Designing a minibinder for very short patch repair endonuclease

The target was very short patch repair endonuclease, a bacterial enzyme that nicks DNA at T:G mismatches. Its site combined an arginine-rich helix near the N-terminus, a cluster of aromatic side chains, and the polar loops beside them.

The target sequence: MDKITREQRSRNMAAIRSRGNQTTEIAFSKLLRANKITGWRRHSRRVFGVPDFIFQKEKVAIFIDGCFWHGCPRCKTQPKTNAEYWKLKIANNQKRDKEVKKQLIRDGWKVFRFWEHEIKKNPNRVMNKIVF

The starting binder, a helical protein of 71 residues: MTRMEKFIKQAQEIIADLEASGDPWAENEAEIFKEALSYPPSEGEDVEEWLRPYPEDLRDLYRIVKKRDEQ

Folding the sequences together gives this model.
Amino acid sequence: MDKITREQRSRNMAAIRSRGNQTTEIAFSKLLRANKITGWRRHSRRVFGVPDFIFQKEKVAIFIDGCFWHGCPRCKTQPKTNAEYWKLKIANNQKRDKEVKKQLIRDGWKVFRFWEHEIKKNPNRVMNKIVF
Amino acid sequence: MTRMEKFIKQAQEIIADLEASGDPWAENEAEIFKEALSYPPSEGEDVEEWLRPYPEDLRDLYRIVKKRDEQ
Repeated sequence: MDKITREQRSRNMAAIRSRGNQTTEIAFSKLLRANKITGWRRHSRRVFGVPDFIFQKEKVAIFIDGCFWHGCPRCKTQPKTNAEYWKLKIANNQKRDKEVKKQLIRDGWKVFRFWEHEIKKNPNRVMNKIVF
Repeated sequence: MTRMEKFIKQAQEIIADLEASGDPWAENEAEIFKEALSYPPSEGEDVEEWLRPYPEDLRDLYRIVKKRDEQ
């Protein structure tokens, strides 16, 4: 196997990460467009925690949580192997989510968090919470 | 097994669980692990330094493997 540089590995990884959450985020984008909601931006690095969607003028930040590793109580997505790794990952994600929410509220943001399954199964309920 | 071989085996198990989940977000995580395994470190290379361009999830796994290996 040919070796690649650290810089190329970093570029490859950045490309993969930029594709993350595309299916559910694309679905949410389509809901926003279908409801003629504008003024949003995806993955703004200028906002703490890099929310999946923001409304800059309204100071609304939206996170879409994967049911698999954010500990969704409704979805029983329990990995079959590596329990120690998964326990750590879920706990760290939940702790980070709480810290990010607290900081955004201190910065004057209204924060919404939606489970992946809510967007798929109850899209109208999700849209009712954020309609201005 | 070497520590690196143990790490690779557990990463492959995580990939399998992620792909079996049916969760699109898990698919992206599986891609991250697969990319790392496609370009393994050379023999004797510092594994934590090799992991630096990758997300912390991979370093977390390596540290779990290292801790168990040192038991």

All structures and outcomes here were computed, and none was measured in an experiment. In each trial, a script made a few edits to the best binder so far, which we will call the working design.

1. With D17Q, S21M and Y39H, predicted affinity rose. In the binder's first helix, Gln17 gave up aspartate's contacts with target Pro79 and Lys80, but kept a hydrogen bond to the Thr81 backbone and added bonds to Asn82 and Trp86. Binder Ser21 had touched only target Phe68, whereas the longer, greasier methionine also reached Trp69 and Trp86. Binder His39 lay against target Ile4, as tyrosine had. Better coverage of the aromatic cluster may have helped, and all three edits were carried forward.

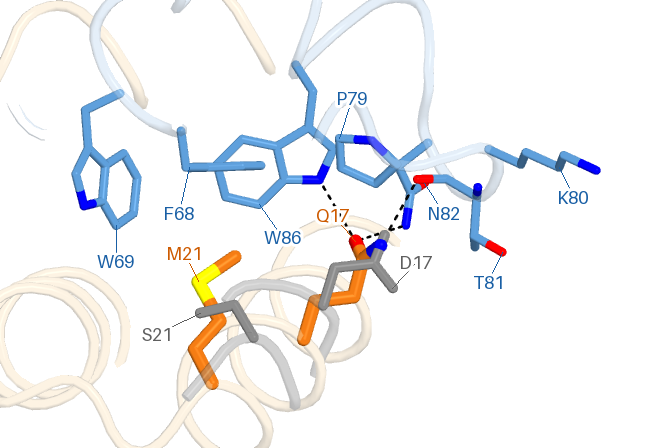
D17Q and S21M near target Phe68, Trp69, Thr81, Asn82 and Trp86, with old side chains gray, new ones orange and target residues blue. Here and below, any dashes link polar atoms that lie close in one sampled model; only those that persist from model to model count as bonds in the text.

2. E13W, D23S and I64V gave a variant predicted to bind worse than the working design. Binder Trp13 only grazed target Thr81 and Asn82. Serine at binder position 23 lost aspartate's hydrogen bond to target Trp69, and the shorter Val64 still met target Glu84 but no longer Tyr85. Either loss could have mattered, and the edits were dropped.

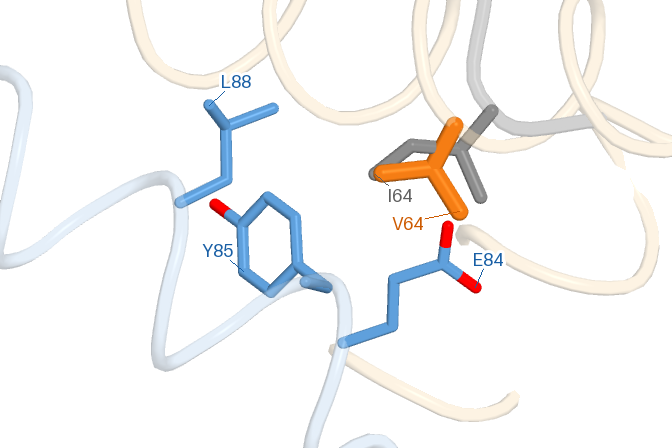
I64V beside target Glu84, Tyr85 and Leu88.

3. Next came E13D and A26I, and predicted affinity fell. Binder Asp13 gained a hydrogen bond to target Asn82. In the second helix, binder Ala26 had rested on target Trp69; isoleucine met Phe68 instead, and binder Met21 lost target Trp86. The branched side chain may have disturbed the fit around the aromatic rings. Neither edit was kept.

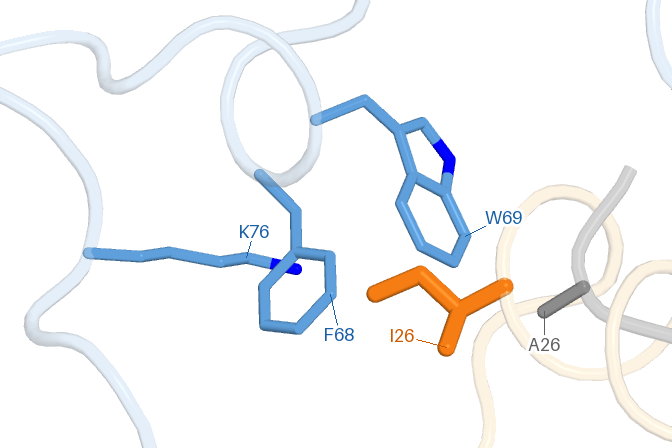
A26I with target Phe68, Trp69 and Lys76.

4. L18R and D60L lowered predicted affinity and were set aside. Binder Arg18 retained leucine's contacts with target Trp69 and Trp86 and hydrogen-bonded to Tyr85, but brought a positive charge close to target Lys89. Binder Leu60 traded aspartate's hydrogen bond to target Asn92 for wider nonpolar contact. Charge repulsion and the lost bond were both plausible costs.

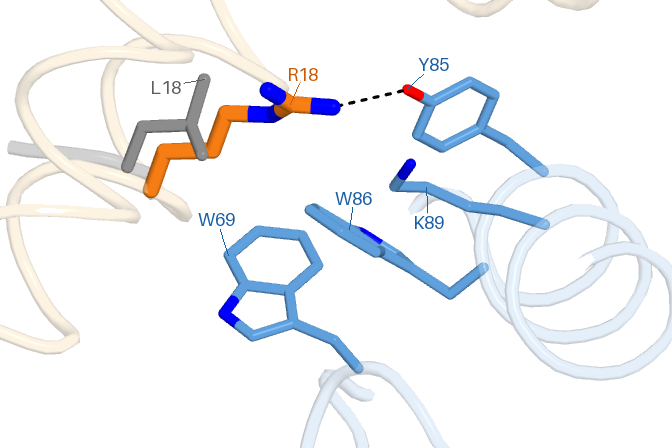
L18R among target Trp69, Tyr85, Trp86 and Lys89.

5. After E13H and L61E, the binder was predicted to bind far worse, so the working design stood. The variant could not be placed reliably on the target, leaving only the old contacts to reason from. Binder Glu13 had merely brushed target Asn82, while Leu61 had leaned on target Tyr85. A carboxylate would probably be a poor partner for that ring.

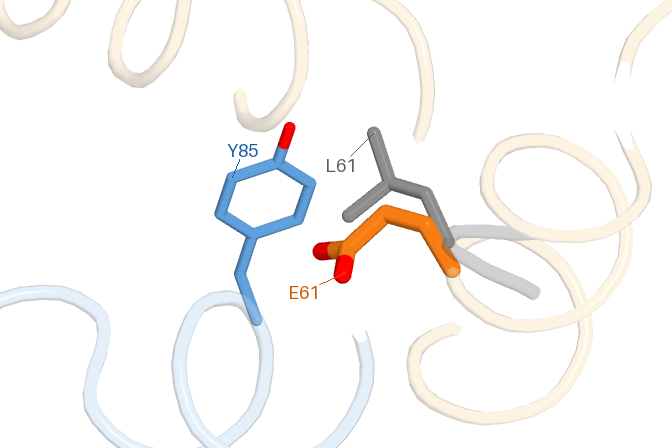
L61E next to target Tyr85.

6. P24D and K67R raised predicted affinity. At the start of the binder's second helix, Pro24 had only skimmed target Asn21 and Thr23; aspartate hydrogen-bonded to both the backbone and side chain of Thr23. In the fourth helix, binder Arg67 formed a salt bridge with target Glu84, where lysine had found no lasting partner. Both edits entered the working design.

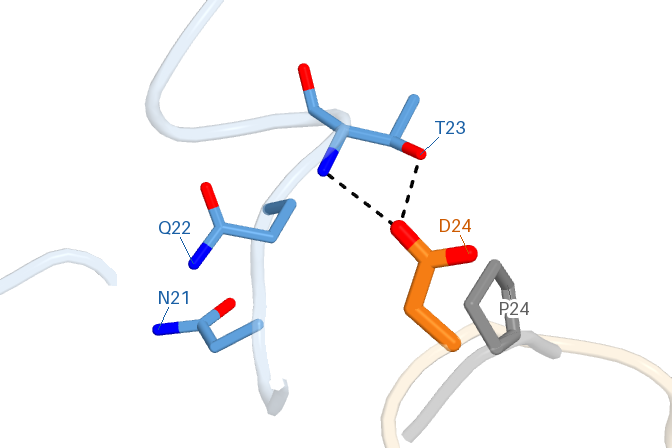
P24D beside target Asn21, Gln22 and Thr23.

7. With E13Y and D23W, predicted affinity fell sharply. Neither ring found much to hold: binder Tyr13 hardly reached target Asn82, and Trp23 exchanged a glancing contact with target Trp69 for equally faint ones with Glu116 and Lys120. Binder Gln10 also lost its hydrogen bond to target Asn82. Tryptophan may have suited the binder's loop poorly, and the pair was discarded.

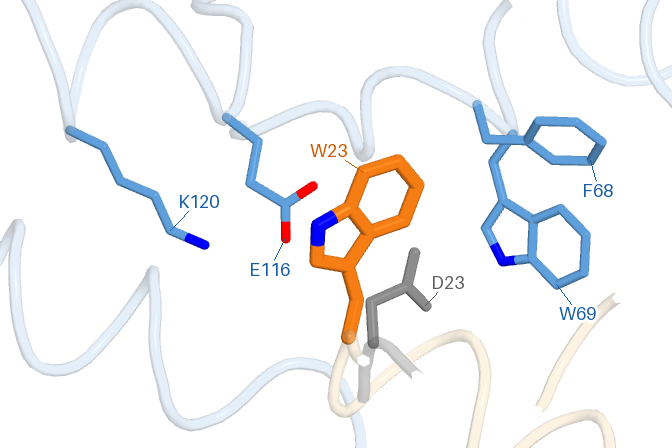
D23W with target Phe68, Trp69, Glu116 and Lys120.

8. The variant carrying H39W and P55R was predicted to bind far worse and was rejected. Both positions lay in binder loops, His39 against target Ile4 and Pro55 against target Met13. No dependable model of the new complex emerged. Replacing a rigid, nonpolar proline with flexible, charged arginine could have been costly, as could the bulk of tryptophan.

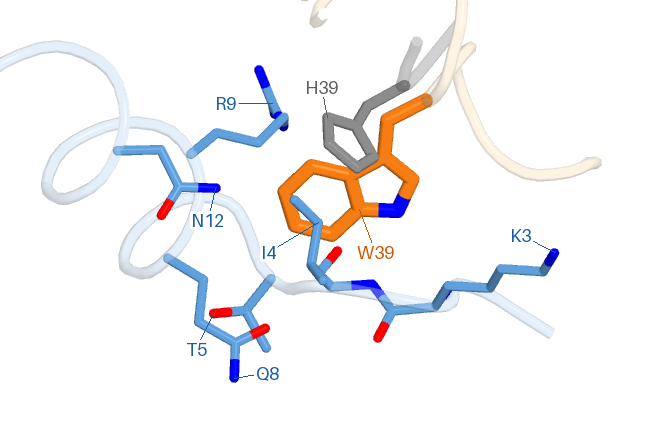
H39W, laid onto the earlier design's pose, near target Ile4, Arg9 and Asn12.

9. Q10Y and E49Y left predicted affinity about the same. Binder Tyr10 lost glutamine's hydrogen bond to target Asn82, and binder position 49 swapped a salt bridge with target Arg6 for a hydrogen bond from its own backbone. Those side-chain interactions thus seemed replaceable, but the working design stayed as it was.

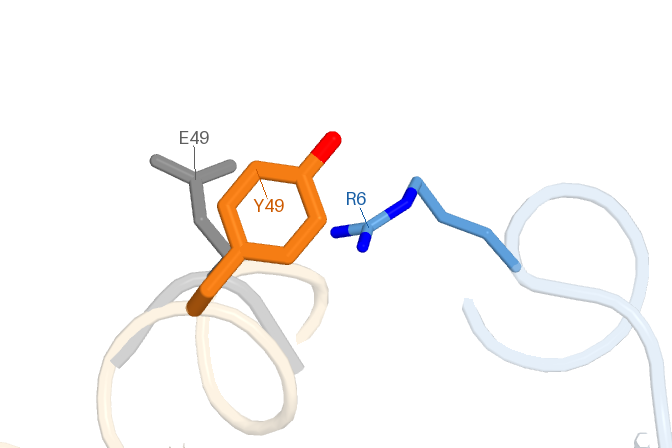
E49Y beside target Arg6.

10. E31L, P53E and L61R brought a large fall in predicted affinity, and none was kept. The variant's position on the target was uncertain. Beforehand, binder Glu31 had touched target Ile16 and paired with Arg19, Pro53 had met target Ser10, and Leu61 had met target Tyr85. Leucine could not preserve that salt bridge, and a charge at position 61 was again suspect, as in trial 5.

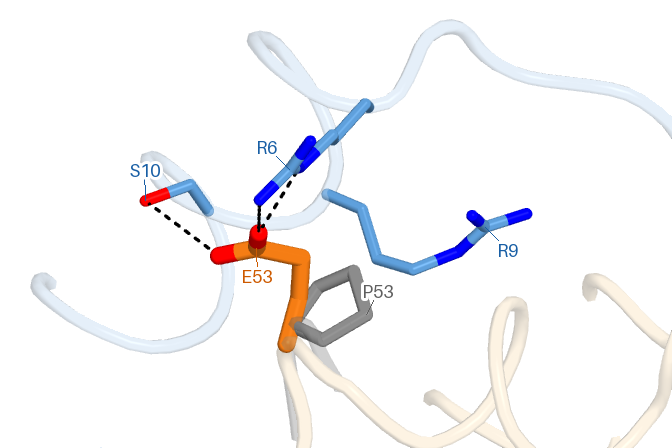
P53E near target Arg6, Arg9 and Ser10.

11. When M21I was paired with P53E, predicted affinity hardly moved. Binder Glu53 made a salt bridge with target Arg6 and a hydrogen bond to Ser10, while binder Ile21 held target Phe68 but lost Trp69. A gain and a loss may have cancelled, and neither edit was adopted. Glutamate's being tolerated here pointed toward the other edits as the trouble in trial 10.

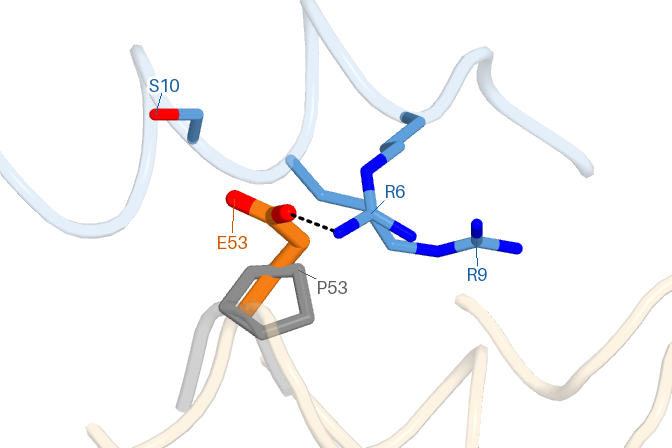
P53E with target Arg6, Arg9 and Ser10.

12. A26W and S42L produced a binder predicted to bind worse, and it was passed over. Binder Trp26 lay against target Phe68 and Trp69, where alanine had scarcely reached Trp69, and binder Leu42 found a new contact with target Lys3. These added contacts did not explain the result, though crowding at position 26 would agree with trial 3.

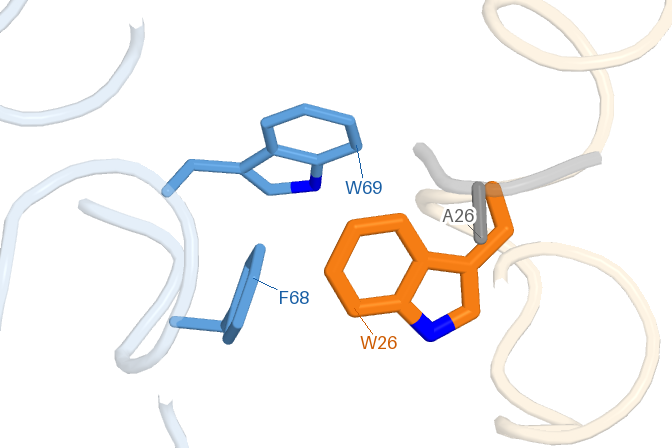
A26W against target Phe68 and Trp69.

13. Y54H and R67K made no clear difference to predicted affinity and were not retained. Binder His54 kept tyrosine's contact with target Met13 but lost Arg9, and binder Lys67 gave up the salt bridge to target Glu84. New hydrogen bonds elsewhere, including binder Glu29 to target Tyr85, may have compensated. Alternatively, Arg67 may have been the lesser contributor in trial 6.

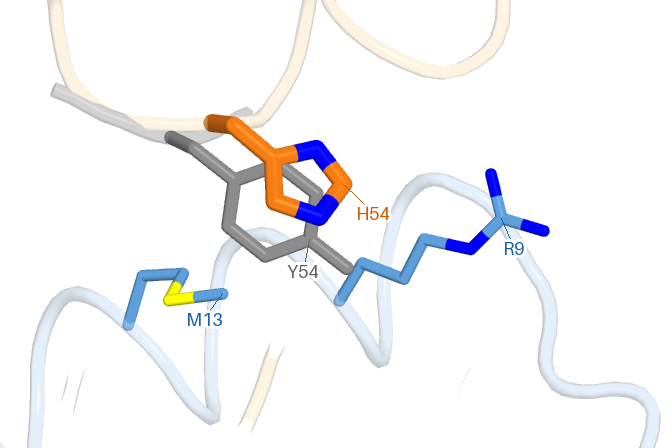
Y54H beside target Arg9 and Met13.

14. Q17D and D24P restored two starting residues, and predicted affinity fell steeply. Binder Asp17 still bonded to target Thr81 but no longer to Asn82 or Trp86. Binder Pro24 touched target Thr23 without aspartate's hydrogen bonds. This supported the value of Gln17 and Asp24 as a pair, without separating their shares, and both stayed in the working design.

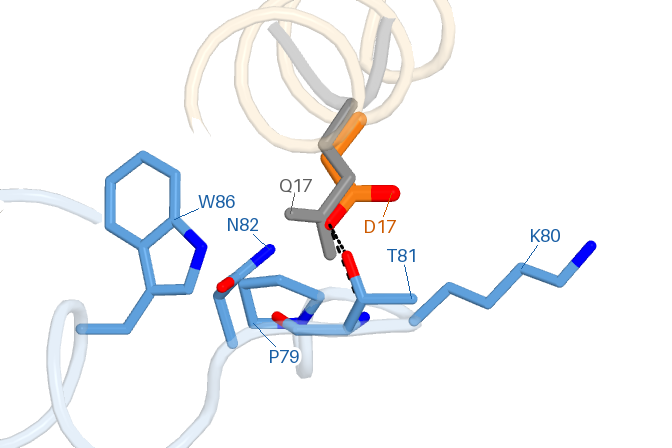
Q17D near target Pro79, Thr81, Asn82 and Trp86.

15. With W25E and S38A, the binder was predicted to bind better, and both edits were carried forward. Binder Trp25 had spread across target Asn21, Gly66, Trp69 and Glu116. Glutamate stayed against Asn21 and Trp69 and made a backbone-to-backbone hydrogen bond with target Gly20, while neighboring binder Asp24 gained one to the backbone of target Gln22. Binder Ala38 only brushed target Met1. Removing the large ring may have let the second helix settle against the target's loop.

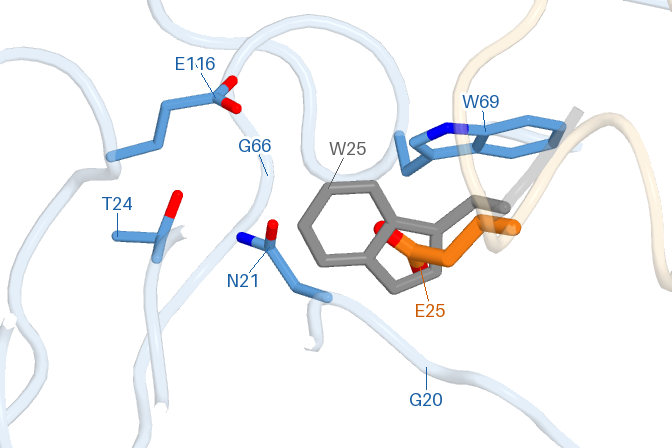
W25E among target Gly20, Asn21, Gly66, Trp69 and Glu116.

16. Q10R, I14Q and M21E sent predicted affinity far down and were abandoned. No trustworthy binding arrangement was found. In the working design, binder Gln10 had bonded to target Asn82, Ile14 had nestled against target Asn82, Tyr85 and Trp86, and Met21 had covered target Phe68 and Trp69. Making the latter two polar probably deprived the aromatic cluster of its nonpolar partners.

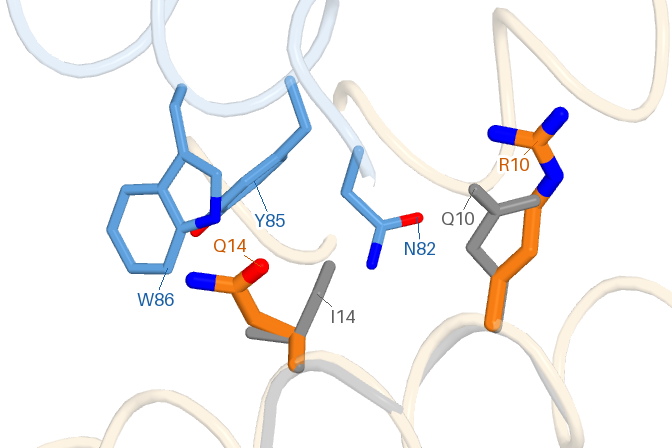
I14Q and Q10R, laid onto the earlier design's pose, with target Asn82, Tyr85 and Trp86.

17. For A26L with E49G, the prediction was much weaker binding, so neither was kept. Binder Leu26 contacted target Phe68 and Trp69, but binder Met21 and Asp23 both lost their hold on Trp69, again suggesting crowding. Binder Gly49 lost the salt bridge and backbone hydrogen bond to target Arg6, and glycine may also have loosened the third helix.

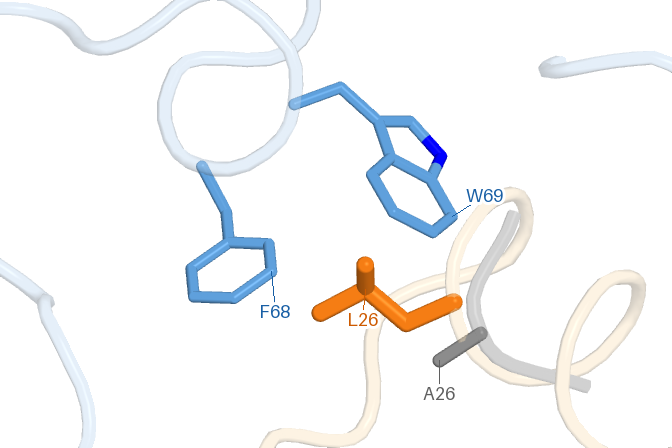
A26L beside target Phe68 and Trp69.

18. Q17K, E31G and W50Y together were predicted to bind far worse, leaving the working design unchanged. Binder Lys17 still touched target Trp86 but made none of glutamine's hydrogen bonds. Binder Gly31 lost target Ile16, and binder Tyr50 lost target Arg9. The damage was widespread, although the losses at position 17 echoed trial 14.

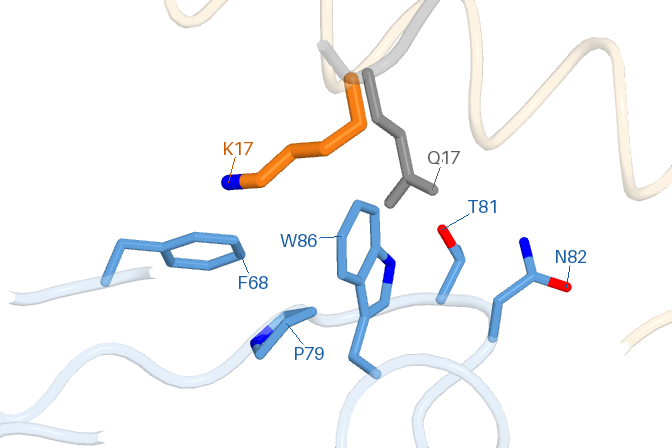
Q17K near target Thr81, Asn82 and Trp86.

19. With L18M and P53S, predicted affinity rose, and both edits were kept. Binder Met18 lay against target Trp69 and Trp86, as leucine had. Binder Ser53 left proline's contact with target Ser10 to sit against Arg6 and Arg9, hydrogen-bonding to the Arg6 backbone. Binder Met21 also regained target Trp86. Serine's hydroxyl, methionine's flexibility or both could have improved the fit.

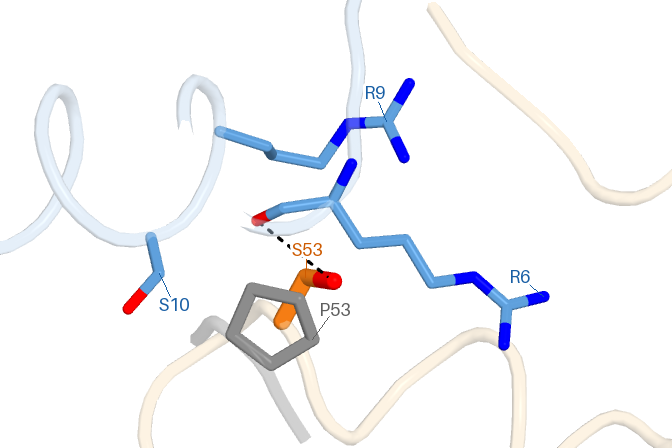
P53S with target Arg6, Arg9 and Ser10.

The design from trial 19 was the best overall and was predicted to bind far better than the start. It carried D17Q, L18M, S21M, P24D, W25E, S38A, Y39H, P53S and K67R.

Its sequence: MTRMEKFIKQAQEIIAQMEAMGDDEAENEAEIFKEALAHPPSEGEDVEEWLRSYPEDLRDLYRIVKRRDEQ

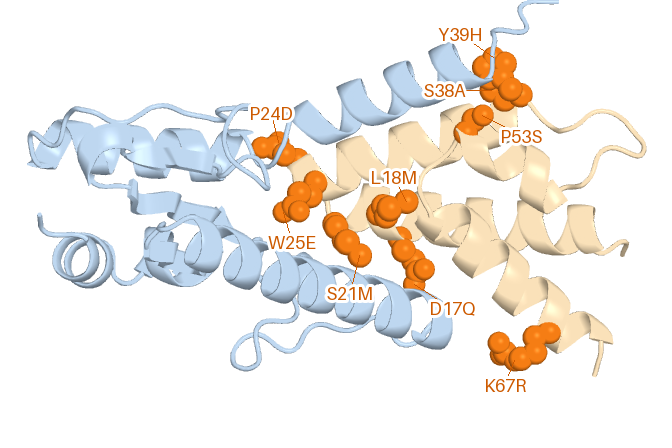
The final complex, with the target pale blue, the binder pale orange and side chains that differ from the start as orange spheres.

So what did this target want from a binder? Because edits always came in groups, the lessons for single positions remain inferences. The predictions favored nonpolar side chains against the target's Phe68, Trp69, Tyr85 and Trp86: isoleucine at binder positions 14 and 64, methionine at 18 and 21, leucine at 61, and a small alanine at 26.

Around that core, they favored well-placed hydrogen bonds: binder Gln17 to target Thr81, Asn82 and Trp86, binder Asp23 to target Trp69, binder Asp24 to target Gln22 and Thr23, and binder Asp60 to target Asn92. Glutamate at binder position 25 and serine at 53 each accompanied a predicted gain. Acidic binder residues at 29, 31, 45, 49 and 57 faced the target's arginines and Lys89, although the salt bridge at 49 appeared replaceable.

The predictions argued against charged or strongly polar residues at binder positions 14, 18, 21 and 61, glycine at helical positions 31 and 49, and replacements that removed the hydrogen bonds at 17, 23 and 24. They also disfavored every variant with a larger side chain at 26, even when it touched more of the target.